# Antibody substitutions against a Pseudomonas HeH/LEM domain-containing protein

This site on a Pseudomonas HeH/LEM domain-containing protein poses a mixed chemical problem. A strongly acidic loop lies beside helices where leucines and a proline sit among glutamates and lysines, so a binder has to accommodate both charge and nonpolar surface. All structures and binding effects here are inferred by computation, not observed.

Target sequence: MGKFTGIAYEPHPVSPERKAELREQGLKILDVRFKPEADEEAVDLTKLKVDVIKARLTAKGVEFDAAAKKPELLELLLKQEEA

Starting antibody Fv: VH: EVQLQESGPSLVKPSQTLSLTCSVTGDSVTSGAWSWIRKFPGNKLEYMGYIKADGRTLYHPSLKSRISITRDTSKNQYYLQLNSVTTEDTATYYCARKDLEYWGQGTSVTVSS VL: DIVLTQSPATLSVTPGDSVSLSCRASQSIDRFLHWYQQKSHESPRLLIKYATESMSGIPSRFSGSGSGTDFTLSINSVETEDFGMYFCQQRVLTILTFGGGTKLEIK

Predicted structure:
């Protein structure tokens, strides 16, 4: 029962030399077309509007002072996402 | 206590794929988010990306075409794959929980002919 | 992109000296900056989160200050165990970035 140490995503066709290299490393070779796409894009959290931040906190059940300023709201959101 | 441990080859040839494993104990890879970071010669740190509890990923834009972060929840492990490496990928690689409070020991990887 | 510029690159001191390490951000990041220590052959260690909040177990001689674009890590009366690298890191982008580091070394 063989186990791979990981997956290599390669454009096909894969040359015999490249196959040997990847298999020597114990990698399962899949066509690059099957590589999962990253589902998230990088975001600058300081660009979120206050209303958006409050909506996210409310959806997570996090209480906050209605008069809280954006930095405090962002800190709550960041701590929630890191936990 | 949360503990992370990297494992994998210390030497990889150019154009090959670097494949690393992070074994996690004391926490579940299905909760929170889990990261890979590397430190180049010269002490520059680069955040490579993460995988979240739901399996969604985020990658550094400069690595997006070559990187894959995956996991095996039954083994409580997550993985780094970096394709088509060059000598510029020589670094110490760390796994860490996304809050960066818990880090593995790091594993030194050299890319050389 | 947010660039974090740490200065000085190297700081040579005698144990007992008090020092300040600077981190400047290319845009305001409010208080969302963390400080890390990395000694030789060790992993980074989180010292200060959110500019000023010391982690449990961090000696009181370490303190953080600043907000916006200018941040400082202060070490009062440096001890021999404090020599190593210090990095700042922003937390406002989902792709995290680190400063270039300050090396604290014995004079």

Numbering runs sequentially along each chain, with no antibody numbering scheme. Binder residues are marked heavy or light, and all others belong to the target. The starting design, which the model cannot place reliably, is the first running best.

## Heavy K52R, light F32P and light L93F

Heavy K52R (CDR-H2) with light F32P (CDR-L1) and L93F (CDR-L3): a worse binder, by prediction. The mutant keeps a positive charge, introduces a backbone-constraining proline and enlarges a hydrophobe. Neither design docks convincingly, so contacts cannot explain the decline.

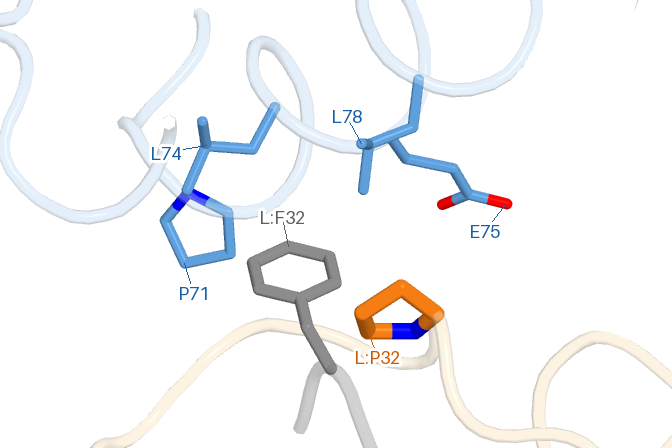
Light F32P near target P71, L74, E75 and L78, with the old side chain gray, the new one orange and target residues blue. Only one of the repeated predictions is pictured each time, with dashes for its possible hydrogen bonds; the text follows the consensus of the predictions, so the two can differ.

## Heavy R56K and light D30E

Predicted binding to the target under heavy R56K (CDR-H2) and light D30E (CDR-L1) is roughly preserved. Both substitutions conserve charge, and the placement stays uncertain. The starting design remains the running best.

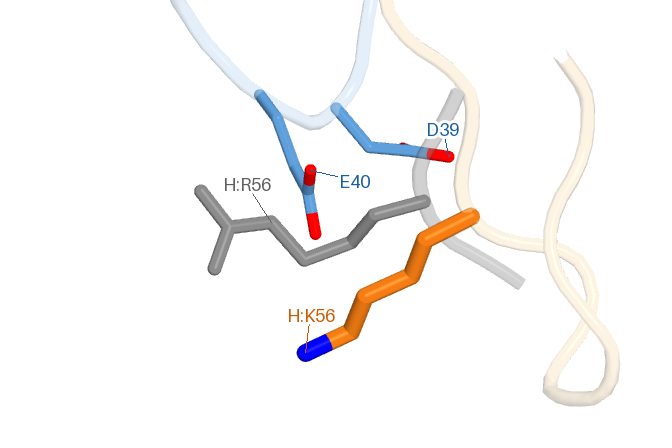
Heavy R56K near target D39 and E40.

## Heavy D99N, light R31S and light T94S

The form with heavy D99N (CDR-H3), light R31S (CDR-L1) and light T94S (CDR-L3) is expected to grip the target less tightly. It neutralizes an acid and a base and removes a methyl group. With no dependable pose, the cause is unknown.

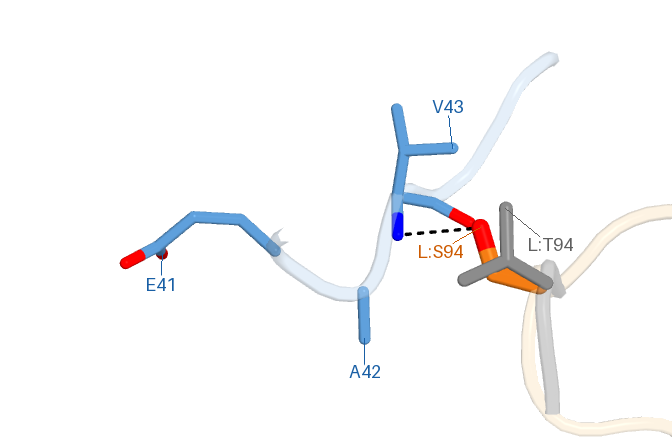
Light T94S near target E41, A42 and V43, with the old binder overlaid on the new pose.

## Light T94V

Predicted affinity class for light T94V: compromised. Valine keeps threonine's shape but lacks its hydroxyl. That group may matter, though no reliable contacts are available to show how. The starting design stays.

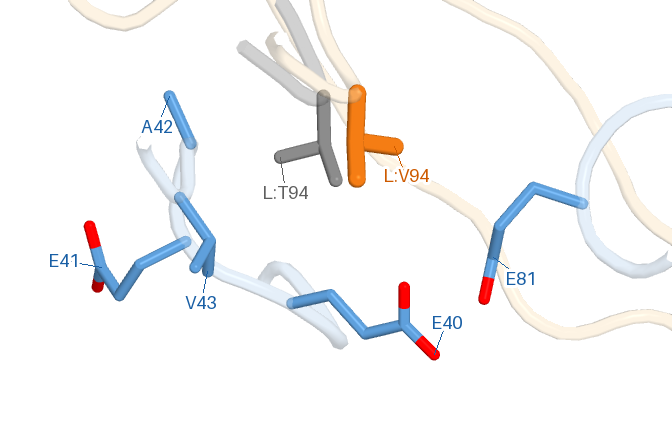
Light T94V near target E40, E41, A42, V43 and E81.

## Heavy T57R

Heavy T57R, in CDR-H2: a better binder in the model, and the new running best. A credible pose emerges, in which the arginine forms a salt bridge with target D39 and its backbone hydrogen-bonds to that of E40. A long, positive side chain plausibly helps anchor the antibody on the acidic loop.

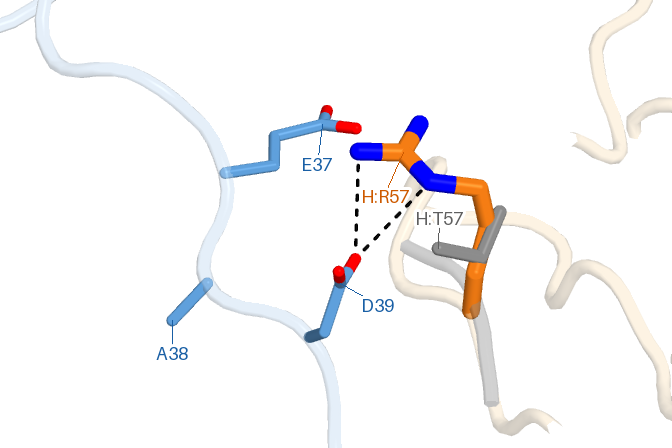
Heavy T57R near target E37, A38 and D39.

## Heavy D99N and light T94K

Computed binding under heavy D99N and light T94K is impaired. In the running best, heavy D99 rests against target E82, while light T94 hydrogen-bonds to the backbone of V43, partly through its own backbone. The mutant has no trustworthy pose and is dropped. Lysine may fit that close pairing poorly, but either substitution could be responsible.

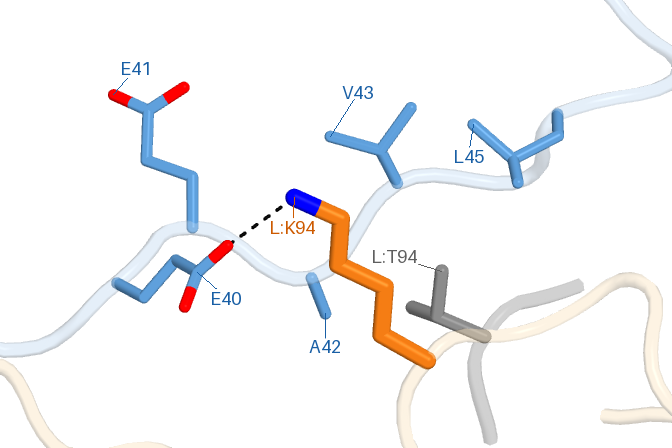
Light T94K near target E40, E41, A42, V43 and L45.

## Heavy D54N and D99R

The form with heavy D54N (CDR-H2) and D99R is predicted to grip about as tightly as the running best. Heavy position 54 makes no lasting contact either way. The arginine keeps the packing against target E82 and adds a hydrogen bond to its backbone, but light K49 loses its salt bridge to E82. These changes may cancel, and neither substitution is kept.

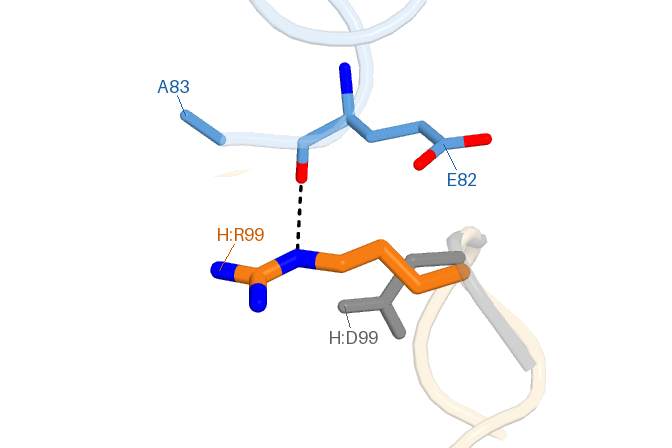
Heavy D99R near target E82 and A83.

## Heavy L58K

Modelled affinity class for heavy L58K, in CDR-H2: compromised. The leucine lies against target E40, E41 and A42, whereas the lysine mutant cannot be placed with confidence and is discarded. Nearby acids apparently do not make every position suitable for a positive charge.

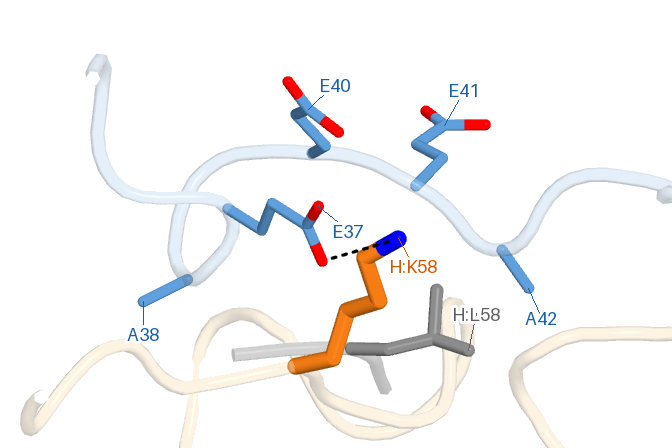
Heavy L58K near target E37, A38, E40, E41 and A42.

## Light D30Y

Light D30Y: a better predicted binder, which becomes the running best. Aspartate touches only target P71, while tyrosine spreads over T46, P71 and L74. An aromatic ring probably suits this largely nonpolar patch better than a carboxylate does. The gain comes even though heavy K52 loses contact with E40.

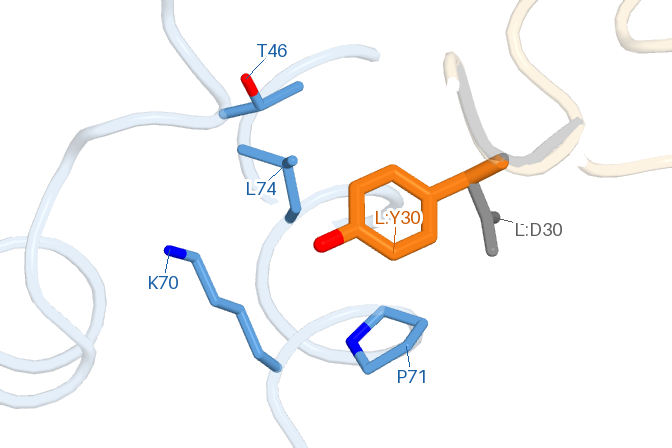
Light D30Y near target T46, K70, P71 and L74, with the old binder overlaid on the new pose.

## Heavy Y50L, light F32H and light E53R

Binding under heavy Y50L (CDR-H2), light F32H and light E53R (CDR-L2) is predicted to be impaired. Beforehand, heavy Y50 packs against and hydrogen-bonds to target E40, and light F32 covers L74, E75 and L78. Light E53 pairs with K79, though it sits near the like-charged E75.

The mutant loses its reliable pose and is set aside. The missing hydroxyl, the more polar ring or the reversed charge could each contribute.

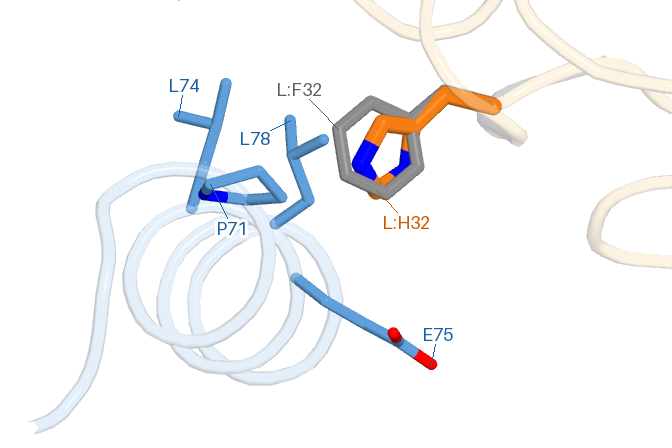
Light F32H near target P71, L74, E75 and L78, with the mutant overlaid on the earlier pose.

## Heavy R56N, light Y30K and light Y50W

The form with heavy R56N, light Y30K and light Y50W (CDR-L2) is computed to hold the target less tightly. Asparagine still touches target E40 but trades the salt bridge there for packing and a backbone hydrogen bond at A38. Lysine retains only L74 from the tyrosine's patch. Tryptophan keeps contact with K79 and adds L78, but gives up a hydrogen bond to E82.

Heavy K52 regains E40 and heavy R57 pairs with E37, apparently without making up for those losses. The running best stands.

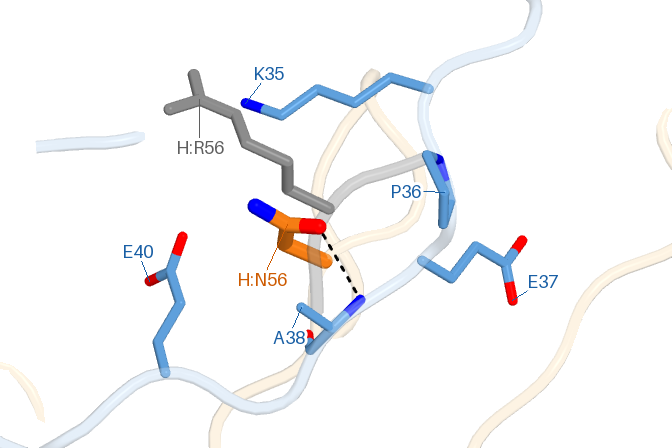
Heavy R56N near target K35, P36, E37, A38 and E40.

## Heavy L58S

Expected affinity class for heavy L58S: essentially unaltered. Serine keeps contact with target E40 and hydrogen-bonds to its backbone, but leaves E41 and A42. The pose shifts, and light I95 takes up packing against A42. The leucine is retained, although this result suggests that the earlier lysine's problem goes beyond lost hydrophobic contact.

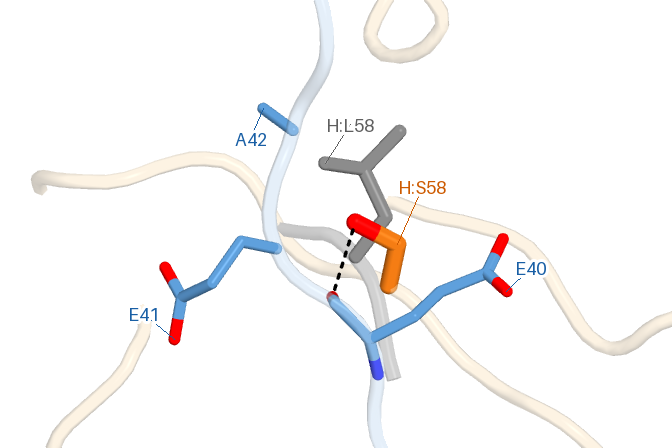
Heavy L58S near target E40, E41 and A42.

## Light Q27H, R31Y and L93V

Light Q27H and R31Y (CDR-L1) with L93V: a better binder by computation, and all are carried forward. Histidine hydrogen-bonds to target D44, which glutamine only grazed. Tyrosine replaces a salt bridge to E75 with packing against P71 and E75, plus hydrogen bonds to E75 and the P71 backbone. Valine rests against D44, as leucine did.

Elsewhere, heavy K52 gains contact with E40 and a salt bridge to E81, light F32 reaches P71, and light E53 loses its pairing with K79. The tyrosine's mix of ring and hydroxyl looks well suited to this helix, but its share is not isolated.

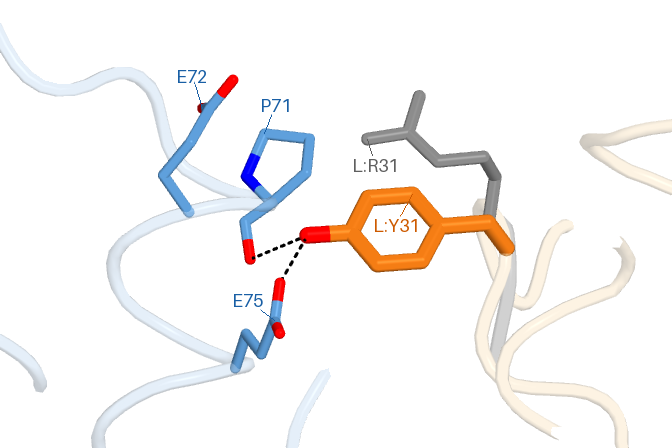
Light R31Y near target P71, E72 and E75, with the old binder overlaid on the new pose.

## Heavy K98L and light H27Q

Modelled binding under heavy K98L (CDR-H3) and light H27Q is improved, making this mutant the running best. Lysine only brushes target E81 and E82, whereas leucine packs against E82, perhaps using the glutamate's nonpolar stem. Light R91 also gains contact with L78. The restored glutamine keeps the hydrogen bond to D44, so that bond does not require histidine.

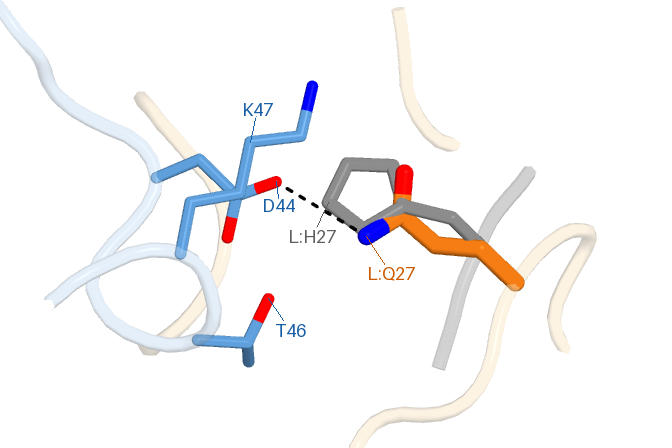
Light H27Q near target D44, T46 and K47.

## Heavy G32H, heavy G55D and light F32L

The form with heavy G32H (CDR-H1), heavy G55D (CDR-H2) and light F32L is predicted to grip more tightly, and it becomes the running best. Histidine settles against target A83, where glycine skimmed E82 and A83. Aspartate has no persistent partner, replacing a marginal contact with E37. Leucine keeps L74 and E75 but releases P71 and L78.

Heavy K64 loses a salt bridge to E41, while light E53 no longer crowds E75. That relief and the added packing may help, but the contacts do not clearly explain the gain.

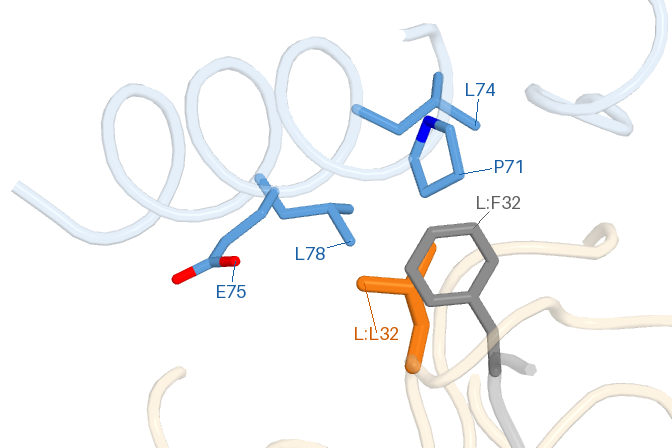
Light F32L near target P71, L74, E75 and L78.

## What this target wants from a binder

The overall best carries heavy G32H, G55D, T57R and K98L with light D30Y, R31Y, F32L and L93V. It is predicted to bind far better than the starting design, with a confidently modelled interface.

Final design: VH: EVQLQESGPSLVKPSQTLSLTCSVTGDSVTSHAWSWIRKFPGNKLEYMGYIKADDRRLYHPSLKSRISITRDTSKNQYYLQLNSVTTEDTATYYCARLDLEYWGQGTSVTVSS VL: DIVLTQSPATLSVTPGDSVSLSCRASQSIYYLLHWYQQKSHESPRLLIKYATESMSGIPSRFSGSGSGTDFTLSINSVETEDFGMYFCQQRVVTILTFGGGTKLEIK

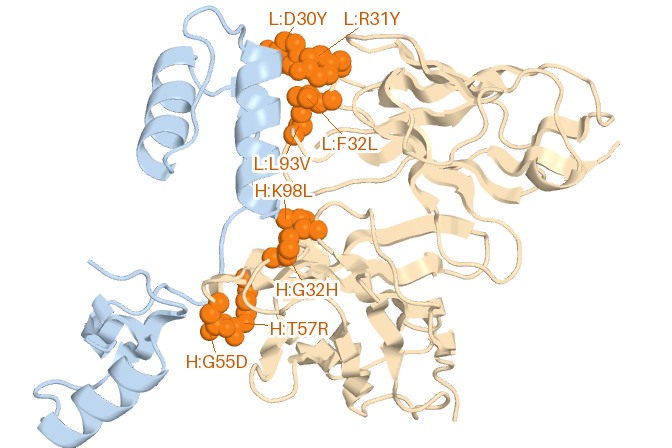
The final complex, with the target pale blue, the binder pale orange and side chains that differ from the start as orange spheres.

At the acidic loop, the predictions favor a basic CDR-H2. Heavy K52 and R56 form salt bridges with target E40, and heavy Y50 hydrogen-bonds to it. Heavy R57 helps as a lone substitution, although it ends up packing against A38 and pairing backbones with E40, without its D39 bridge.

On the helices, they favor tyrosines at light 30 and 31 around target P71, with nonpolar packing from light L32 and heavy L98. Light R91 supplies the positive charge for E81 and E82. Between these regions, light V92 and T94 pair backbones with target L45 and V43, and light Q27 offers a polar partner for D44.

The predictions argue against lysine at heavy 58 and against replacing light T94, since every mutant altered there fares worse, though only valine is tested alone. Overall, they favor positive charge where it can reach a carboxylate, and aromatic or aliphatic side chains where the target offers a surface to cover.